Biochemist: The target is large ribosomal subunit protein eL22: MSRGGSAGPAGAKGGKKKGATTFTIDCSKPVEDKIMDIASLEKFLQERIKVAGGKPGALGDAVTVSRDKNKITVTSEGPFSKRYLKYLTKKYLKKHNVRDWLRVIASNKERNVYELRYFNIAEKEGEEEE

The starting antibody Fv is: VH: QVQLVQSGAEVKKPGASVKVSCKASGYTFTNSLIHWVRQAPGQGLEWIGYIIVYKGRAYYNQKFKNRVTMTRDTSTSTAYMELSRLRSEDTAVYYCARSSLRSILSAFRIDIWGQGTTLTVSS VL: DIQMTQSPSSLSASVGDRVTITCKASQSNSYFLLGRLNWYQQKPGKAPKLLIYAASSLQSGVPSRFSGSGSGTDFTLTISPVQAEDFATYYCQQASLTYYTFGAGTKLELK

Backbone model:
């Protein structure tokens, strides 16, 4: 099965004739709640992203990982899949044992944006019990 | 009122297992973590682990990982901790305790404690 | 993995005194350090009771003579003035999302 193992950098769509493609991970909620250091995720992605034919973290000018406030921005000059970004972000959460608490969710509003949201069954519980 | 009521004292021989129960009342049991914390005679508090009640997923202190199992029954609002291959060093009072999940921030504190269950392990 | 160093291990005080207990967290490589340091009181034969959460927030029903302060790795609990009912053992506690650590405790005794 290729789903878990096929999240490599070479999404291979071709047709990147214009400019770079930008992807975003919106970490606003956990960062504002002071439960996550966004610089840690930035560094993890800089170290783990593979550009086709290269070692992890050998980004050169092909991929740029940066942060803007509480968001991580990944800009790629060549083929780069949104699914690969989700895979790496989930790997980061697994490394830190927080998968039961944080999920990587595609934005309903914006293409190429993921949000880190709390995994929260208490959404149906509206009131605090003493 | 919010409370956790634990099963009674246990006396066990080395090598045996014990299962302690913790019945929750006065709040939405599934919207909580249940911790287990022990205290040997004259000693401090030692965190054993917790269970995320709605998921049934447990996280353990590595010291106990191969000997402890935490479960719950949402239909009876009861959490359980089972400790196996008991040793005399396991003699302690065992507490269950709650963290509320009304927010992720409330998960970081333990606000309600059970009365404790005394376990004595002796030959 | 975070270790909590609590000092002193015991101290004696009279009613009316000001006492200060300290708690120091070891440094960690975890970037999900959700360091909400808590303080608990435990009287003999009783379960612990939450006093202070998030370093300085007073739990509901706890008298204002208890206060907490600190940030980073260094935290204090202050009791001023000490009352007769405050002779007990005090524990600090640090948590991440998946691991909880108590200090070794500080026993406050009547002088």
């Amino acid at each position: 099965m290729s789903r878990g193992g096929s999240a490599g950098p070479a999404g291979a769509k071709g047709g990147k004739k214009k400019g770079a493609t930008t992807f975003t991970i919106d970490c606003s909620k956990p960062v504002e709640d002071k439960i996550m250091d966004i610089a840690s995720l930035e560094k993890f992605l800089q170290e783990r992203i593979k550009v086709a034919g290269g070692k992890p973290g050998a980004l050169g000018d092909a991929v740029t990982v940066s942060r803007d406030k509480n968001k991580i921005t990944v800009t790629s000059e060549g083929p780069f899949s949104k699914r690969y970004l989700k895979y790496l972000t989930k790997k980061y959460l697994k490394k830190h044992n927080v998968r039961d608490w944080l999920r990587v969710i595609a934005s309903n509003k914006e293409r190429n944006v993921y949000e880190l949201r709390y995994f929260n069954i208490a959404e149906k519980e509206g009131e605090e019990e003493e | 009122q919010v409370q956790l009521v634990q099963s009674g004292a246990e006396v066990k021989k080395p090598g045996a297992s014990v299962k302690v129960s913790c019945k929750a009342s006065g709040y939405t049991f599934t919207n909580s973590l249940i911790h287990w914390v022990r205290q040997a005679p004259g000693q401090g508090l030692e965190w054993i682990g917790y269970i995320i009640v709605y998921k049934g997923r447990a996280y353990y202190n590595q010291k106990f990982k191969n000997r402890v199992t935490m479960t719950r029954d949402t239909s009876t609002s009861t959490a359980y901790m089972e400790l196996s291959r008991l040793r005399s060093e396991d003699t302690a009072v065992y507490y269950c305790a709650r963290s509320s999940l009304r927010s992720i921030l409330s998960a970081f504190r333990i606000d309600i404690w059970g009365q404790g269950t005394t376990l004595t392990v002796s030959s | 993995d975070i270790q909590m160093t609590q000092s002193p291990s015991s101290l004696s005080a009279s009613v009316g005194d000001r006492v200060t207990i300290t708690c120091k967290a070891s440094q960690s490589n975890s970037y999900f350090l959700l360091g909400r340091l808590n303080w608990y009181q435990q009287k003999p034969g009783k379960a612990p009771k939450l006093l202070i959460y998030a370093a300085s927030s007073l739990q509901s029903g706890v008298p204002s003579r208890f206060s907490g302060s600190g940030s980073g790795t260094d935290f204090t609990l202050t009791i001023s003035p000490v009352q007769a009912e405050d002779f007990a053992t005090y524990y600090c506690q640090q948590a991440s999302l998946t691991y909880y650590t108590f200090g070794a405790g500080t026993k406050l005794e009547l002088k």

Structural biologist: All the structures and binding outcomes here are computed predictions, and none has been measured.

Biochemist: Numbering each chain sequentially, is binding better after VH asparagine 31 to aspartate and VL leucine 97 to lysine, or not?

Structural biologist: No, it's predicted to be worse. In the starting design, our template until a variant improves on it, VH Asn31 only grazes target Ala122, while VL Leu97 rests against target Val98 and Trp101. The variant has no reliable modelled pose. A charge beside those hydrophobic residues could be costly, but I can't separate the two substitutions.

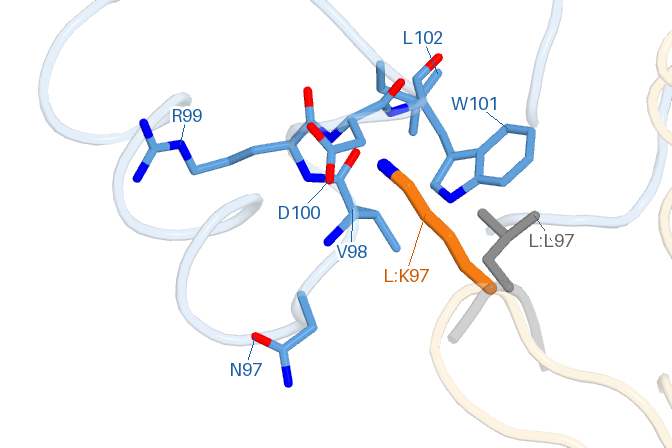
VL leucine 97 to lysine, overlaid on the template's pose near target Val98 and Trp101, with the old side chain gray, the new one orange and target residues blue. Only one of the repeated predictions is pictured each time, with dashes for its possible hydrogen bonds; only those that persist from model to model count as bonds in the text.

Biochemist: Tell me what VL phenylalanine 32 to threonine does to affinity for the target.

Structural biologist: It lowers the predicted affinity, so the template stays. VL Phe32, in CDR-L1, nestles among target Met36, Tyr92, His96, Val98 and Leu102, a largely hydrophobic patch. Threonine is probably too small and polar to replace the ring, though the variant can't be placed with confidence.

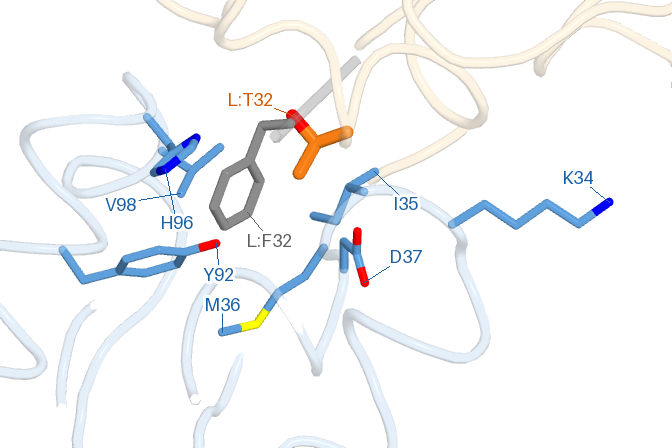
VL phenylalanine 32 to threonine, with target Met36, Tyr92, His96 and Val98.

Biochemist: What is the expected effect of VH arginine 98 to tyrosine?

Structural biologist: It's expected to have essentially no effect, and isn't kept. VH Arg98, at the base of CDR-H3, only brushes target Glu130, and tyrosine makes no lasting contact. The positive charge there seems to contribute little.

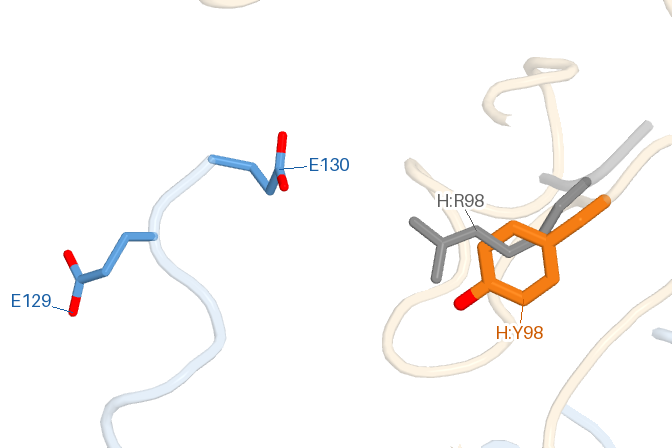
VH arginine 98 to tyrosine, with target Glu129 and Glu130.

Biochemist: What's the verdict on VL phenylalanine 32 to asparagine with VL leucine 34 to serine?

Structural biologist: Unfavourable, with weaker predicted binding, so neither is kept. In the template, VL Phe32 covers the hydrophobic patch and VL Leu34 lies against target Lys34 and Ile35. No dependable pose emerges for the variant. I suspect that two small polar residues leave CDR-L1 with too little nonpolar surface.

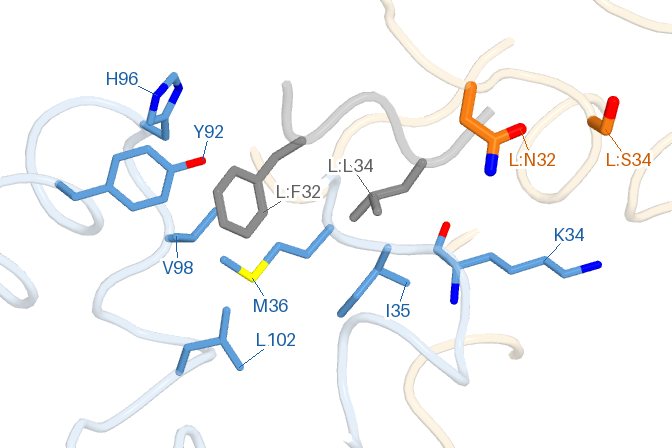
VL phenylalanine 32 to asparagine and leucine 34 to serine, overlaid on the template's pose near target Lys34, Ile35, Met36 and Tyr92.

Biochemist: What is the net effect of VL phenylalanine 32 to asparagine alone?

Structural biologist: A net loss in predicted binding, and the template stands. Again the pose is uncertain, but losing the ring is harmful even with VL Leu34 intact. An amide needs hydrogen-bond partners, which the side chains of target Val98 and Leu102 can't offer.

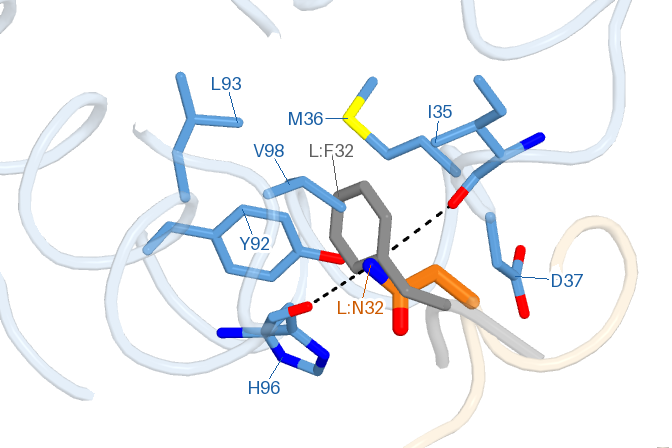
VL phenylalanine 32 to asparagine, with target Met36, Tyr92, His96 and Val98.

Biochemist: Does binding get worse or better with VL phenylalanine 32 to aspartate?

Structural biologist: Worse, by the prediction, so it's dropped. I have no trustworthy new contacts to describe, but burying a carboxylate in that patch would mean stripping away its water. Threonine, asparagine and aspartate together suggest that this site needs a sizeable hydrophobic group.

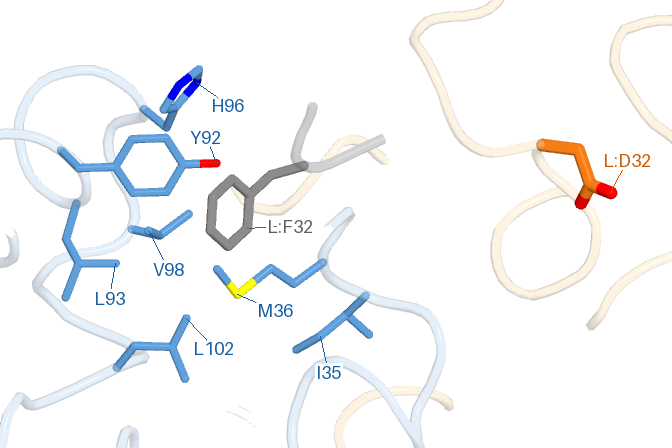
VL phenylalanine 32 to aspartate, overlaid on the template's pose near target Met36, Tyr92, Val98 and Leu102.

Biochemist: Is binding better after VH tyrosine 27 to aspartate and VH leucine 105 to valine, or not?

Structural biologist: No, it's modelled as worse, and the template is unchanged. VH Tyr27 has no persistent target contact, while VH Leu105 leans on target Asp33. The shorter valine might fall short, or the aspartate might unsettle CDR-H1. Without a reliable pose for the variant, the contacts can't settle it.

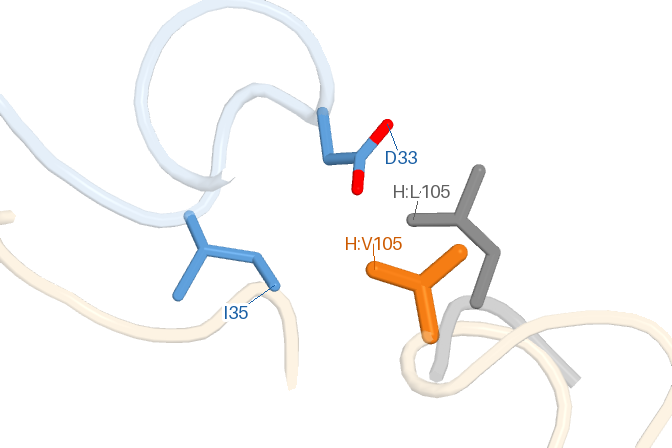
VH leucine 105 to valine, with target Asp33 and Ile35.

Biochemist: Tell me what VH tyrosine 59 to histidine plus VH arginine 102 to histidine does to affinity.

Structural biologist: It raises the predicted affinity, and this variant becomes the template. VH His59 keeps the tyrosine's hydrogen bond to target Asp100 without its packing. VH Arg102 lies against target Glu128 in a salt bridge, whereas VH His102 touches target Glu125 and hydrogen-bonds to Glu129.

The pose also shifts. VH Tyr54 reaches target Asn120, VH Lys55 gains a hydrogen bond to the backbone of target Asp100, and VH Arg57 settles against that same aspartate. A closer fit around it may explain the gain, but neither substitution can take the credit alone.

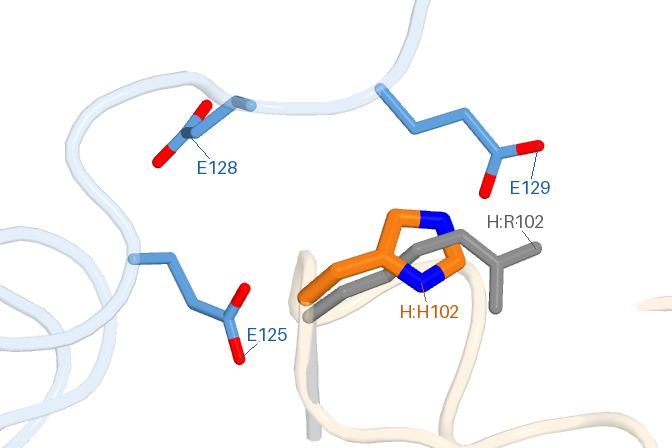
VH arginine 102 to histidine, with target Glu125, Glu128 and Glu129.

Biochemist: What's the verdict on VH alanine 107 to isoleucine?

Structural biologist: Favourable: predicted binding improves, and it joins the template. VH Ala107, in CDR-H3, hardly reaches target Trp101, while isoleucine presses against it. Covering more of that large ring system plausibly outweighs a loss elsewhere, where VL Phe32 lets go of target Leu102.

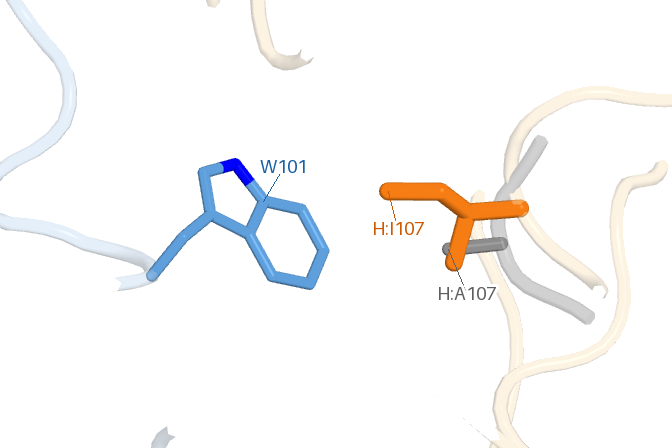
VH alanine 107 to isoleucine, with target Trp101.

Biochemist: What is the net effect when the template takes VL tyrosine 31 to phenylalanine?

Structural biologist: A net gain in computed binding, so it's carried forward. Before the substitution, VL Tyr31 contacts target Ile35, Met36 and His96. VL Phe31 sits among target Met36, Tyr92, His96, Val98 and Leu102, the very patch that VL Phe32 occupies in the starting design. With no hydroxyl to accommodate, the ring can probably bury itself there more easily.

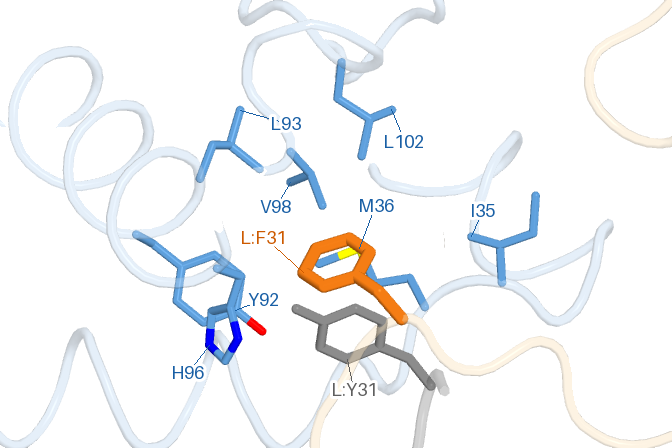
VL tyrosine 31 to phenylalanine, with target Met36, Tyr92, His96, Val98 and Leu102.

Biochemist: Does binding get worse or better with VH tyrosine 54 to alanine and VL leucine 97 to phenylalanine?

Structural biologist: Worse is the prediction, so neither is adopted. VH Tyr54 rests on target Ile121, and alanine holds no steady contact. VL Phe97 keeps the leucine's contacts with target Ile35, Val98 and Trp101 and adds Leu102, but loses its backbone hydrogen bond to Trp101.

As the pose adjusts, VH Lys55 meets target Asn120, VH Leu101 forms a backbone-to-backbone hydrogen bond with target Ala122, and VH Ile104 trades target Trp101 for Ile121. Hydrogen bonds vanish between VH Lys55 and the backbone of target Asp100, and between VH His59 and target Asn97. The losses seem to outweigh the gains, though either substitution could be responsible.

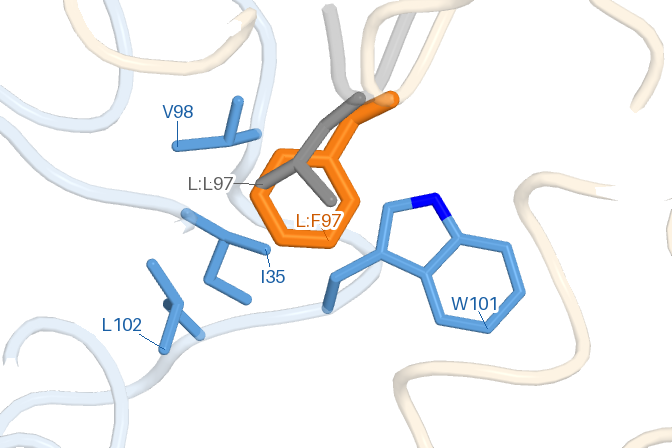
VL leucine 97 to phenylalanine, with target Ile35, Val98, Trp101 and Leu102.

Biochemist: Is binding better after VH tyrosine 50 to methionine and VH histidine 59 to serine, or not?

Structural biologist: No, it's predicted to be far worse, and the template stays. VH Tyr50 both lies against target Trp101 and hydrogen-bonds to it, while VH His59 hydrogen-bonds to target Asn97 and Asp100. Neither replacement keeps a stable contact, the pose moves, and VH Tyr54 leaves target Ile121. Together, these CDR-H2 rings appear to anchor the antibody on that target loop.

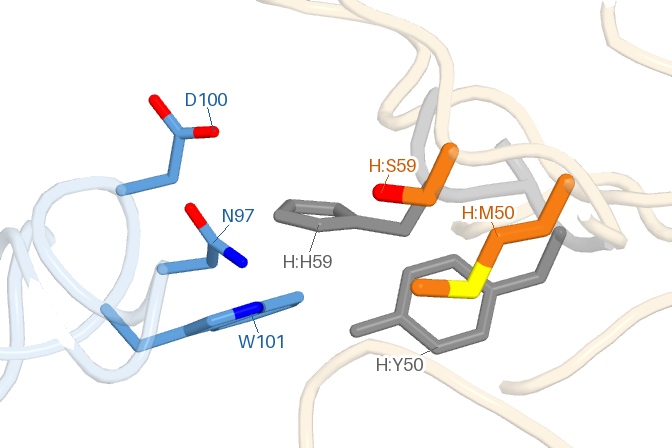
VH tyrosine 50 to methionine and histidine 59 to serine, with target Asn97, Asp100 and Trp101.

Biochemist: Tell me what VH isoleucine 104 to threonine with VL phenylalanine 31 to valine does to affinity.

Structural biologist: It lowers the modelled affinity, so both are dropped. VH Ile104 touches target Trp101 and Tyr118; threonine keeps Tyr118 but swaps Trp101 for Asp33. VL Val31 gives up most of the hydrophobic patch, lying against target Ser40 and His96 with a backbone-to-backbone hydrogen bond to Asp37.

In the shifted pose, VL Phe32 returns to target Met36, Tyr92 and His96, which suggests that the patch favours an aromatic occupant. But VH Leu105 loses target Asp33, and VL Leu34 loses its backbone hydrogen bond with target Lys34. I can't assign the decline to either substitution alone.

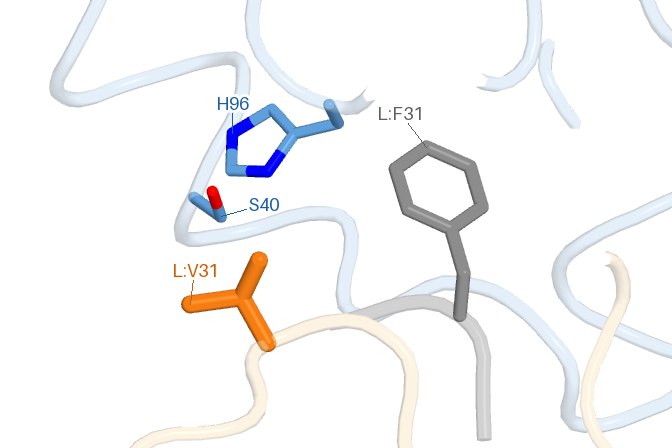
VL phenylalanine 31 to valine, with the template overlaid on the new pose near target Ser40 and His96.

Biochemist: What is the expected effect of VH isoleucine 107 to phenylalanine with VL threonine 98 to phenylalanine?

Structural biologist: It's expected to diminish binding greatly, and neither is kept. The antibody takes a different pose altogether. VH Phe107 meets target Ile121, whereas the isoleucine sits on Trp101. VL Thr98 skims target His96, Asn97, Val98 and Trp101, but VL Phe98 finds no consistent partner. One or both rings may be too bulky for the template's fit.

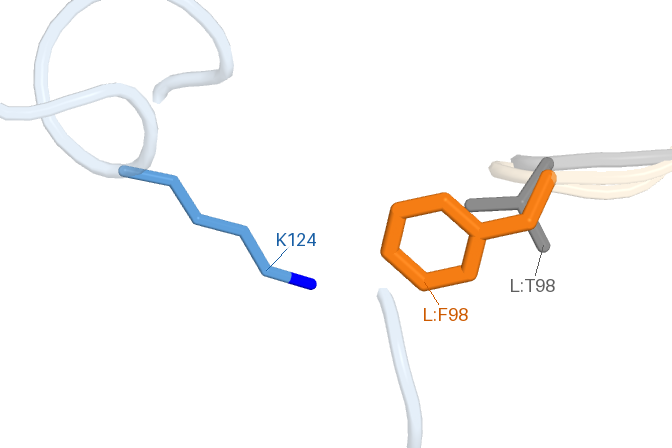
VL threonine 98 to phenylalanine, with the template overlaid on the new pose near target Lys124.

Biochemist: Which variant ranks best overall?

Structural biologist: The one combining VH tyrosine 59 to histidine, VH arginine 102 to histidine, VH alanine 107 to isoleucine and VL tyrosine 31 to phenylalanine. Its predicted binding is far better than the starting design's, and its interface is modelled with confidence.

Its sequence is: VH: QVQLVQSGAEVKKPGASVKVSCKASGYTFTNSLIHWVRQAPGQGLEWIGYIIVYKGRAHYNQKFKNRVTMTRDTSTSTAYMELSRLRSEDTAVYYCARSSLHSILSIFRIDIWGQGTTLTVSS VL: DIQMTQSPSSLSASVGDRVTITCKASQSNSFFLLGRLNWYQQKPGKAPKLLIYAASSLQSGVPSRFSGSGSGTDFTLTISPVQAEDFATYYCQQASLTYYTFGAGTKLELK

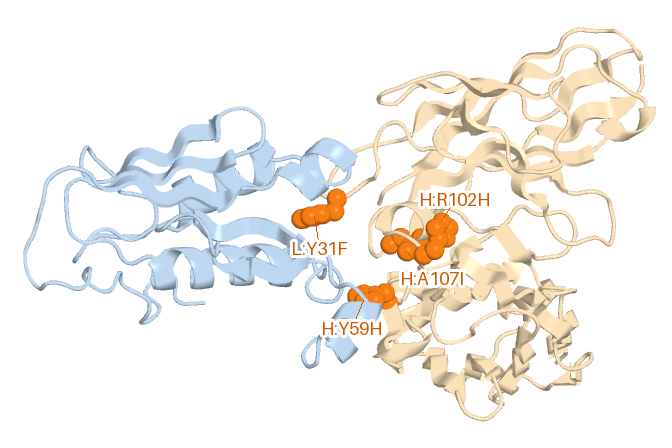
The whole final complex, with the target pale blue, the binder pale orange and the side chains that differ from the start as orange spheres.

Biochemist: So what does this target want from a binder?

Structural biologist: The predictions favour a hydrophobic enclosure for target Trp101, built from VH Leu33, Ile52, Leu101, Ile104 and Ile107 and VL Leu97, with VH Tyr50 adding a ring and a hydrogen bond. At VH position 107, isoleucine does better than alanine. Next door, target Asp100 is served by positive charges and hydrogen bonds from VH Lys55, Arg57 and His59.

They also favour a phenylalanine from CDR-L1 in the patch formed by target Met36, Tyr92, His96, Val98 and Leu102, supplied by VL Phe31 in the best variant. Around the edges, VH Tyr54 covers target Ile121, while VH Leu105, VH Phe108, VL Leu34 and VL Arg36 hold the target stretch from Asp33 to Ile35.

They disfavour replacing the ring in that patch with a small polar or charged side chain. On the less direct evidence of paired substitutions, they also argue against a charge at VL position 97, giving up the hydrogen-bonding rings at VH positions 50 and 59, and crowding extra phenylalanines around target Trp101.